# Antibody Fv variants against UPF0342 protein HMPREF9703_00954

The target is UPF0342 protein HMPREF9703_00954: MSVNIYDAANQLERDLRKTDQYKKLEEAFETLQKDDEAKALFDQFRLTQQTLQQKQMTGQEIGEDEAKQAQELSQKVGNNDVLSELIQAEQELGQMIEEINQIALKPIQELYQANQPKQPDLSVVPDEAENSEDN

The starting Fv, with heavy and light chains each numbered sequentially: VH: EVQLVQSGAEVKKPGESLKISCKGSGYINPYDQIGWVRQMPGKGLEWMGIIGLYHGVTRYSPSFQGQVTISADKSITTAYLQWSSLKASDTAMYYCARVIVSKGGVLEYWGQGTLVTVSS VL: DIVMTQTPLSSPVTLGQPASISCRSSQSLMTPLGLSDLSWLQQRPGQPPRLLIYKALFRASGVPDRFSGSGAGTDFTLKISRVEAEDVGVYYCMQSYESPWTFGGGTKVEIK

Predicted starting complex, target first:
């Protein structure tokens, strides 16, 4: 029996566009585009966050004034109603995508679970593994 | 307000089964989930897994996959954590928490905990 | 799995003085909007955990403004500007960026 799994995937893409989560995010972006103040604030915030992450990755110092300005900017983002709606919409859509991923992975997880070696009793404390953060 | 009330403390012997509960009340977002967190005596927090109350979709930490069953009864807003055969190493505090999706999948509301003691 | 590393393991502080707790992730937690899926929890002695900060930056409802979160991507900090006696406990960072969700090892804050 042969199935074209990509027909189902393409249908999922079409249906995703019709979800309340997708529409909420789409509307939140449209509202942002009409609010010049929120858009400027968000653009500034995203560039600041990218710069801070890049400095962390390259070992560059973050100045005291730079850190203060970033903190003040993040507070303004958190207090802006348009940006708050955008952030909430992203999270709700992300959860739906993760749930869909878990549904798709279920048959694979069942196969590996059924073929997993029996695990020993783990009453012995794995201090080195916990302390090493080896996940 | 969201409230999570867990079933009472349990004292069990190795090999016995157990099912503990976490009943939610108050405001409920249909996309929110109930998570289970283990805390072994004197140790930190471990994420065990989550279940969506309205969709029934579960996600397990690999460490707990196949070791426990997470389930729910949406008609009474209750999540369950279940062992078919307890081990002494299952002795721990077990928390349920409400996952708040709009805040980034955070564990905002916590139950009071259920102490499970497994000893001969 | 994303590894979350907290420092210090223990932070004895004098009442009224600041405390700072660091959390590092093994990979970026940043979403397309530029926010990070990192939260901070407080566990007072004998109590369940309590949410303090979400999205690395925002205080949860009812959390005093002496608590603040900062950082992006992989490096995050929780600050307590003036430690009070009620702040004694263990603080955990947690990522919810991808399954399995993972916690840091915890930082114990205590009054010296």
């Amino acid at each position: 029996m042969s199935v074209n799994i990509y027909d189902a995937a393409n249908q999922l893409e079409r249906d995703l566009r019709k979800t309340d989560q997708y529409k909420k995010l789409e509307e939140a972006f449209e509202t942002l585009q009409k609010d010049d103040e929120a858009k400027a604030l968000f653009d500034q915030f995203r560039l600041t966050q990218q710069t801070l992450q890049q400095k962390q990755m390259t070992g560059q110092e973050i100045g005291e004034d730079e850190a203060k300005q970033a903190q003040e900017l993040s507070q303004k983002v958190g207090n802006n109603d348009v940006l708050s709606e955008l952030i909430q919409a992203e999270q709700e859509l992300g959860q739906m995508i993760e749930e869909i991923n878990q549904i798709a992975l279920k048959p694979i997880q069942e196969l590996y679970q059924a073929n997993q070696p029996k695990q020993p009793d783990l009453s012995v404390v794995p201090d080195e593994a916990e302390n090493s953060e080896d996940n | 307000e969201v409230q999570l009330v867990q079933s009472g403390a349990e004292v069990k012997k190795p090999g016995e089964s157990l099912k503990i509960s976490c009943k939610g009340s108050g405001y409920i977002n249909p996309y929110d989930q109930i998570g289970w967190v283990r805390q072994m005596p004197g140790k930190g927090l471990e994420w065990m897994g989550i279940i969506g109350l309205y969709h029934g979709v579960t996600r397990y930490s690999p460490s707990f996959q196949g070791q426990v069953t997470i389930s729910a009864d949406k008609s009474i807003t209750t999540a369950y954590l279940q062992w078919s055969s307890l081990k002494a190493s299952d002795t721990a505090m077990y928390y349920c928490a409400r996952v708040i999706v709009s805040k980034g999948g955070v564990l905002e509301y916590w139950g009071q905990g259920t102490l499970v003691t497994v000893s001969s | 799995d994303i590894v979350m590393t907290q420092t210090p393991l223990s932070s004895p502080v004098t009442l009224g003085q600041p405390a700072s707790i660091s959390c590092r992730s093994s990979q970026s937690l940043m979403t397309p909007l530029g926010l990070s899926d990192l939260s901070w929890l407080q566990q007072r002695p004998g109590q369940p955990p309590r949410l303090l900060i979400y999205k690395a930056l925002f205080r949860a409802s009812g959390v005093p403004d002496r608590f603040s979160g900062s950082g992006a991507g992989t490096d995050f900090t929780l600050k307590i500007s003036r430690v009070e006696a009620e702040d004694v406990g263990v603080y955990y960072c947690m990522q919810s960026y991808e399954s399995p969700w993972t916690f840091g090892g915890g930082t114990k804050v205590e009054i010296k």

All structures and binding changes described here are computed predictions, not measurements.

## CDR-L1 and the heavy-chain loops

The light Asp37→Tyr mutant is set against the starting design, and its predicted binding is inferior. In CDR-L1, the aspartate only grazes target Gln91, whereas the tyrosine packs against it and forms a hydrogen bond. However, light Thr31 and the light Leu33 backbone lose their hydrogen bonds to target Glu90, suggesting that the ring unsettles the loop. The start remains the working design.

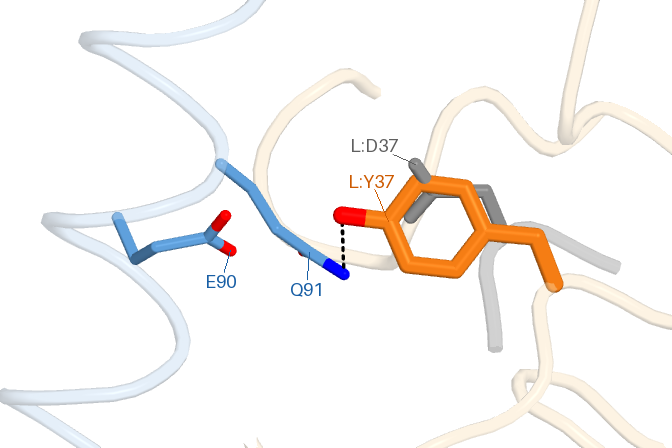
Light Asp37→Tyr beside target Glu90 and Gln91, with the old side chain in gray, the new one in orange and target residues in blue. Throughout, dashed lines are the polar contacts of just the one model drawn; some don't hold up in repeat predictions, and the text doesn't count them.

With heavy Gln33→Tyr, the modelled complex is likely looser than with the working design. This CDR-H1 position keeps its contact with target Gln95 and its hydrogen bond to target Glu99. The ring also rests against Glu99, while heavy Val57 loses that contact, so the added bulk may simply displace a neighbor.

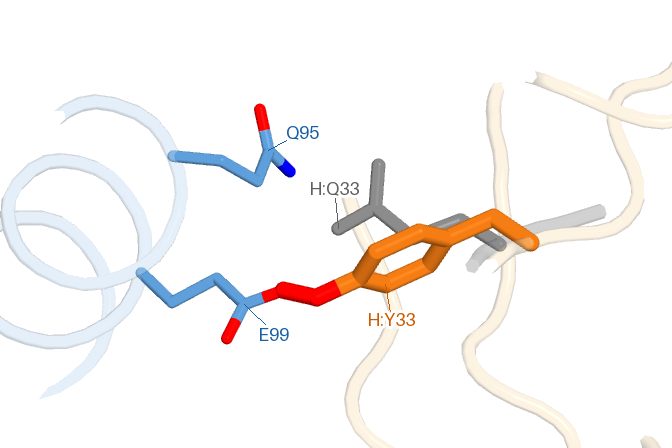
Heavy Gln33→Tyr with target Gln95 and Glu99.

After heavy Ser102→Asn, light Met30→Thr and light Leu33→Met together, predicted binding deteriorates sharply. Beforehand, the CDR-H3 serine meets target Gln88. In CDR-L1, the methionine lies along target Gln49 and Gln53, and the leucine occupies a hydrophobic patch that includes target Phe29, Phe42, Leu86 and Ile87. The mutant cannot be placed reliably on the target, so its contacts are unknown, and no single mutation can be blamed.

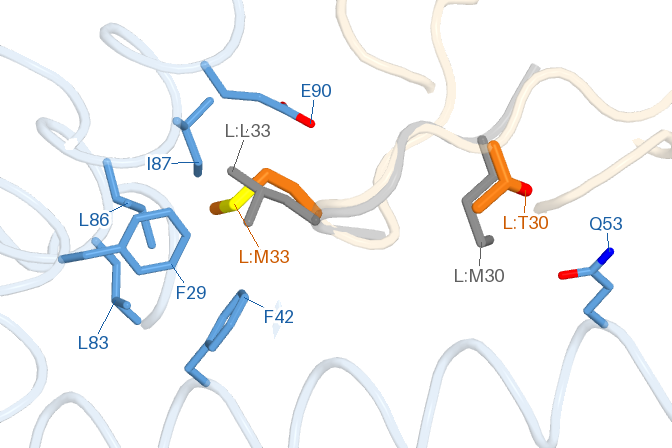
Light Leu33→Met and Met30→Thr with target Phe29, Phe42, Gln53, Leu86, Ile87 and Glu90.

Compared with the working design, the heavy Pro30→Thr mutant shows superior predicted binding. The CDR-H1 proline makes no lasting contact, while the threonine brushes target Gln21 and Gln95, and neighboring heavy Tyr31 gains packing against target Glu92. Because the threonine's own contacts are marginal, the benefit may come from releasing proline's constraint on the backbone. The mutation is carried forward.

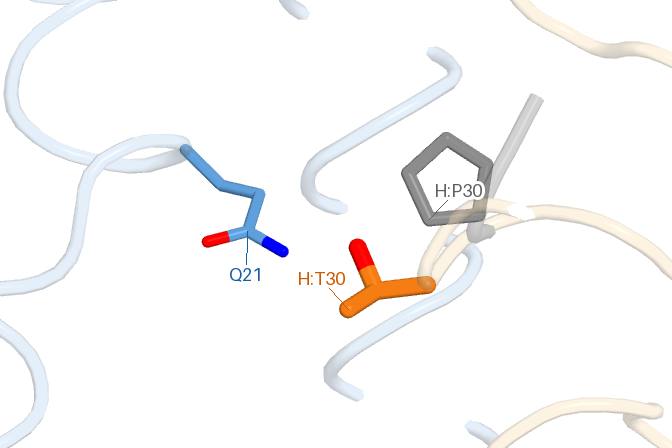
Heavy Pro30→Thr near target Gln21.

The complex bearing heavy Arg59→Ser is predicted to be about as tight as that of the working design. This CDR-H2 position still touches target Gln102 but gives up its salt bridge to target Glu98, and heavy Tyr31 leaves target Glu92. New hydrogen bonds, from light Ser99 to target Glu98 and from heavy Gln33 to target Gln95, may compensate. The working design keeps arginine.

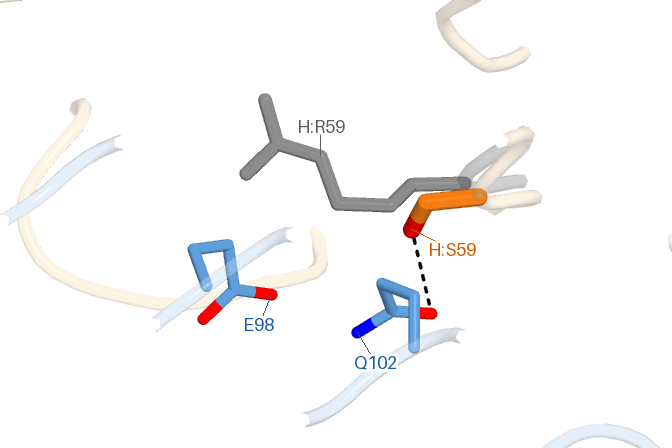
Heavy Arg59→Ser with target Glu98 and Gln102.

## CDR-L1 near target Glu90 and Phe45

Computed binding deteriorates after light Thr31→Ser. The threonine hydrogen-bonds to target Glu90, which the serine hardly reaches despite retaining a hydroxyl. Backbone hydrogen bonds from light Pro32 to target Arg46 and from light Leu33 to target Glu90 also disappear. Threonine's branching methyl group probably helps orient both the hydroxyl and the surrounding loop.

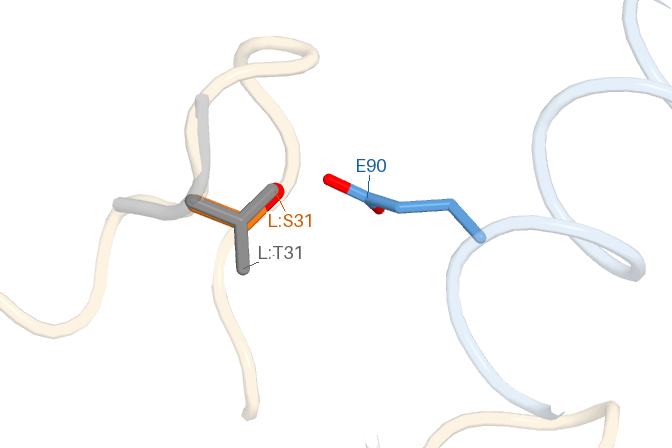
Light Thr31→Ser beside target Glu90.

Set against the working design, the light Leu35→Tyr mutant is predicted to be far inferior. The tyrosine preserves the leucine's packing against target Phe45 and Ile87 and extends to target Val77. Yet light Thr31 and the light Leu33 backbone lose their hydrogen bonds to target Glu90. As at light position 37, an aromatic ring appears to add local contact at the expense of the loop's polar anchoring. Neither Ser31 nor Tyr35 is adopted in the light chain.

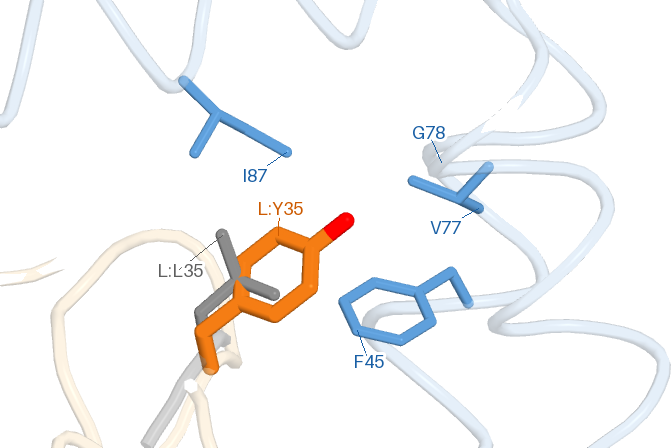
Light Leu35→Tyr among target Phe45, Val77, Gly78 and Ile87.

## CDR-H3 and the surrounding loops

With heavy Gly104→Arg, the modelled complex is likely tighter than with the working design. The CDR-H3 glycine has no stable contact. The arginine lies along target Gln91, Gly94, Gln95 and Glu98, with a backbone hydrogen bond to Gln91 and a salt bridge to Glu98. The Fv shifts, separating heavy Tyr31 from target Gln21 and Glu92, and heavy Val101 from target Gln91. A long side chain that follows the helix and ends at an opposite charge seems to outweigh these losses. The mutation joins the working design.

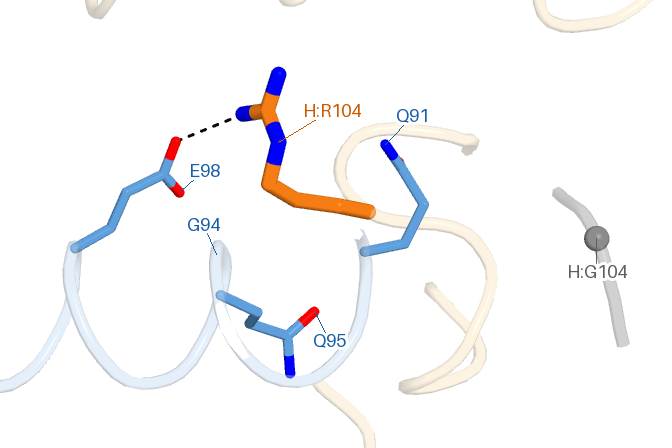
Heavy Gly104→Arg with target Gln91, Gly94, Gln95 and Glu98, the old binder superposed on the new pose.

After heavy Ile100→Pro, predicted binding remains comparable. Either residue only skims target Gln95, consistent with a CDR-H3 side chain that contributes little directly. The working design is unchanged.

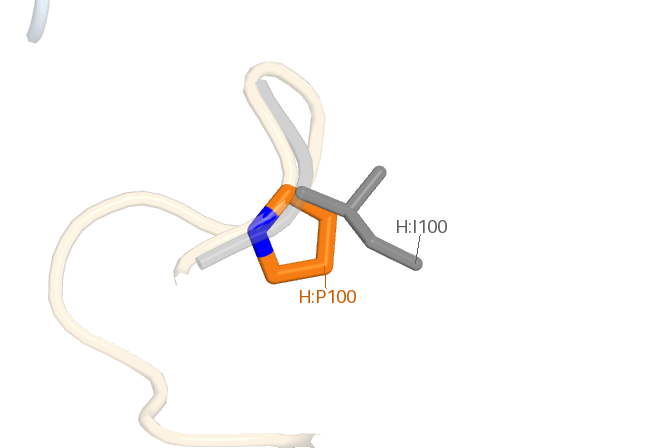
Heavy Ile100→Pro, with no target residue close enough to draw.

The mutant combining heavy Arg59→Pro, heavy Arg104→Leu and light Leu33→Tyr has far inferior predicted binding. In the working design, the arginines form salt bridges with target Glu98, and the light-chain leucine sits against target Phe42, Ile87 and Glu90. No dependable arrangement emerges for the mutant complex. Lost charge pairing, backbone strain from proline and crowding by tyrosine are all plausible, but they cannot be separated. None of these mutations is kept.

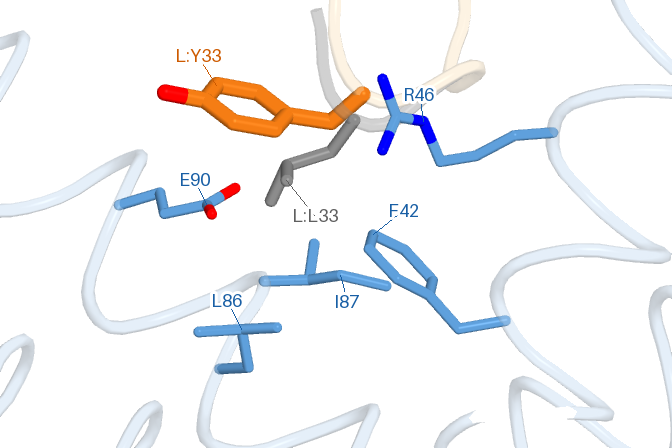
Light Leu33→Tyr with target Phe42, Arg46, Leu86, Ile87 and Glu90.

The complex bearing heavy Thr58→Ser is expected to be no different in strength from that of the working design. Both residues make only glancing contact with target Gln102 from CDR-H2. The Fv repositions and heavy Gln65 gains a hydrogen bond to target Gln113, without evident benefit. Threonine stays.

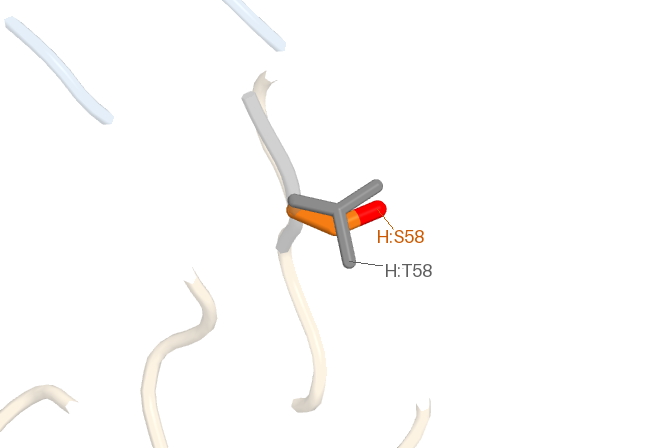
Heavy Thr58→Ser, with no target residue near enough to be shown.

After heavy Tyr54→Glu, heavy Ile100→Pro and light Phe58→Trp together, predicted binding improves. In CDR-L2, the phenylalanine rests on target Gly78, while the larger tryptophan also covers target Val77 and hydrogen-bonds to the backbone of target Ser74. Heavy position 54, in CDR-H2, has no persistent contact before or after, and heavy position 100 still only skims target Gln95. The pose changes, and heavy Gln33 loses its hydrogen bond to target Glu99.

Tryptophan is a plausible contributor, since its indole offers more surface and a hydrogen-bond donor, and the proline alone is neutral. However, neither the tryptophan nor the glutamate is tested separately, so the credit belongs to the combination. All three mutations are carried forward.

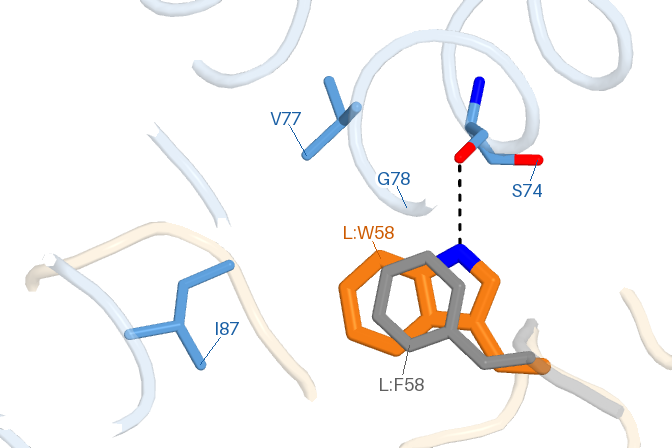
Light Phe58→Trp with target Ser74, Val77, Gly78 and Ile87.

## CDR-H3 along target Gln91 to Glu98

Against the updated working design, the heavy Arg104→Ile mutant shows inferior computed binding. The isoleucine keeps the backbone hydrogen bond to target Gln91 and the packing along target Gln91, Gly94 and Gln95. Shorter and uncharged, it loses both the packing and the salt bridge at target Glu98, which suggests that reaching this acid matters. Arginine is retained.

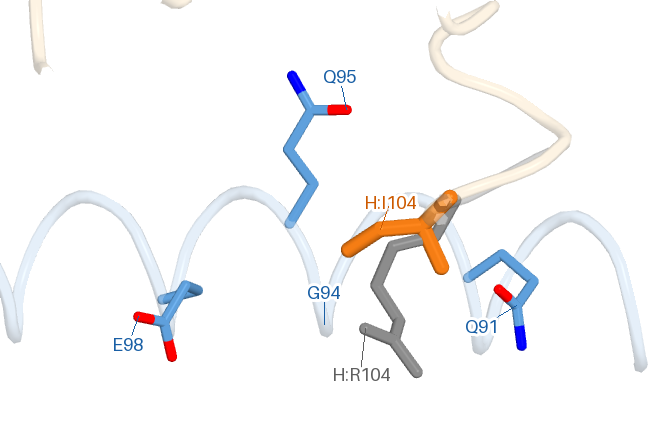
Heavy Arg104→Ile with target Gln91, Gly94, Gln95 and Glu98.

With heavy Arg104→Lys, the modelled complex is likely as tight as with the working design. The lysine reproduces the arginine's packing, its backbone hydrogen bond to target Gln91 and its salt bridge to target Glu98. Taken with glycine and isoleucine, this implies that length and positive charge matter more than the particular basic group. Arginine stays in place.

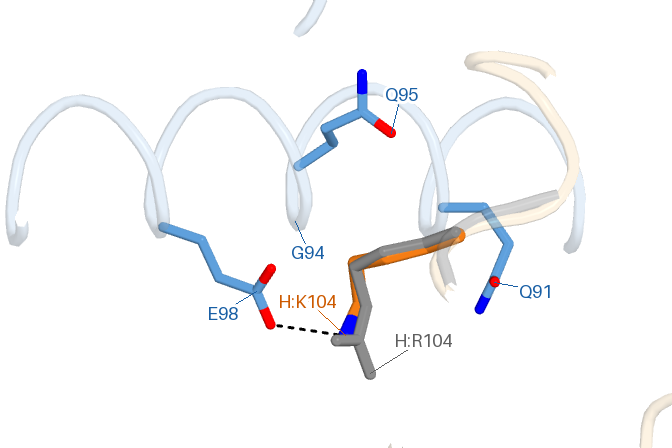
Heavy Arg104→Lys with target Gln91, Gly94, Gln95 and Glu98.

## The whole interface

The best design overall carries heavy Pro30→Thr, Tyr54→Glu, Ile100→Pro and Gly104→Arg, together with light Phe58→Trp. Its interface is modelled with confidence, and its predicted binding is far better than that of the start.

Its sequence is: VH: EVQLVQSGAEVKKPGESLKISCKGSGYINTYDQIGWVRQMPGKGLEWMGIIGLEHGVTRYSPSFQGQVTISADKSITTAYLQWSSLKASDTAMYYCARVPVSKRGVLEYWGQGTLVTVSS VL: DIVMTQTPLSSPVTLGQPASISCRSSQSLMTPLGLSDLSWLQQRPGQPPRLLIYKALWRASGVPDRFSGSGAGTDFTLKISRVEAEDVGVYYCMQSYESPWTFGGGTKVEIK

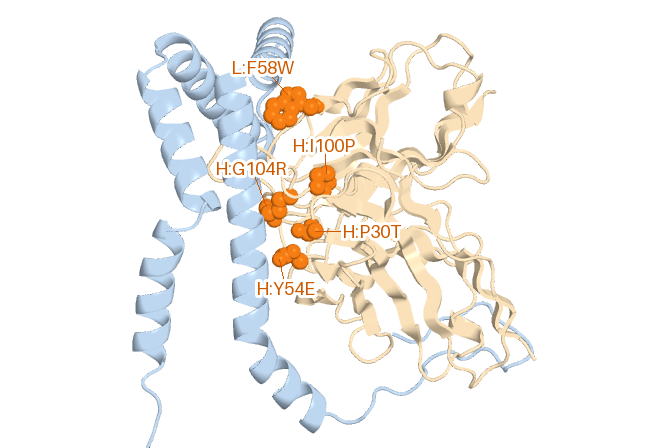
The final complex, with the target in pale blue, the binder in pale orange and side chains that differ from the start as orange spheres.

Along the target helix from Gln91 to Glu98, the predictions favor a long, positively charged side chain at heavy 104, either arginine or lysine. Heavy Tyr31, Gln33, Val57, Arg59, Val101 and Ser102 supply the surrounding contacts, although serine is tolerated at heavy 59. Threonine is preferred to proline at heavy 30.

On the light chain, the predictions favor keeping leucines at 33 and 35 against the hydrophobic surface around target Phe42, Phe45 and Ile87. Light Ser28, Met30, Lys55, Leu57 and Asp75 extend the footprint. Tryptophan at light 58 appears to suit target Ser74, Val77 and Gly78, though the evidence comes only from a combined mutant.

The predictions disfavor isoleucine or glycine at heavy 104, serine at light 31, and tyrosine at heavy 33, light 35 or light 37. These light-chain substitutions all break CDR-L1 hydrogen bonds to target Glu90, but those bonds are not evident in the best design either, so they may reflect loop fit without being essential. Added bulk is best avoided where it costs neighboring residues their contacts.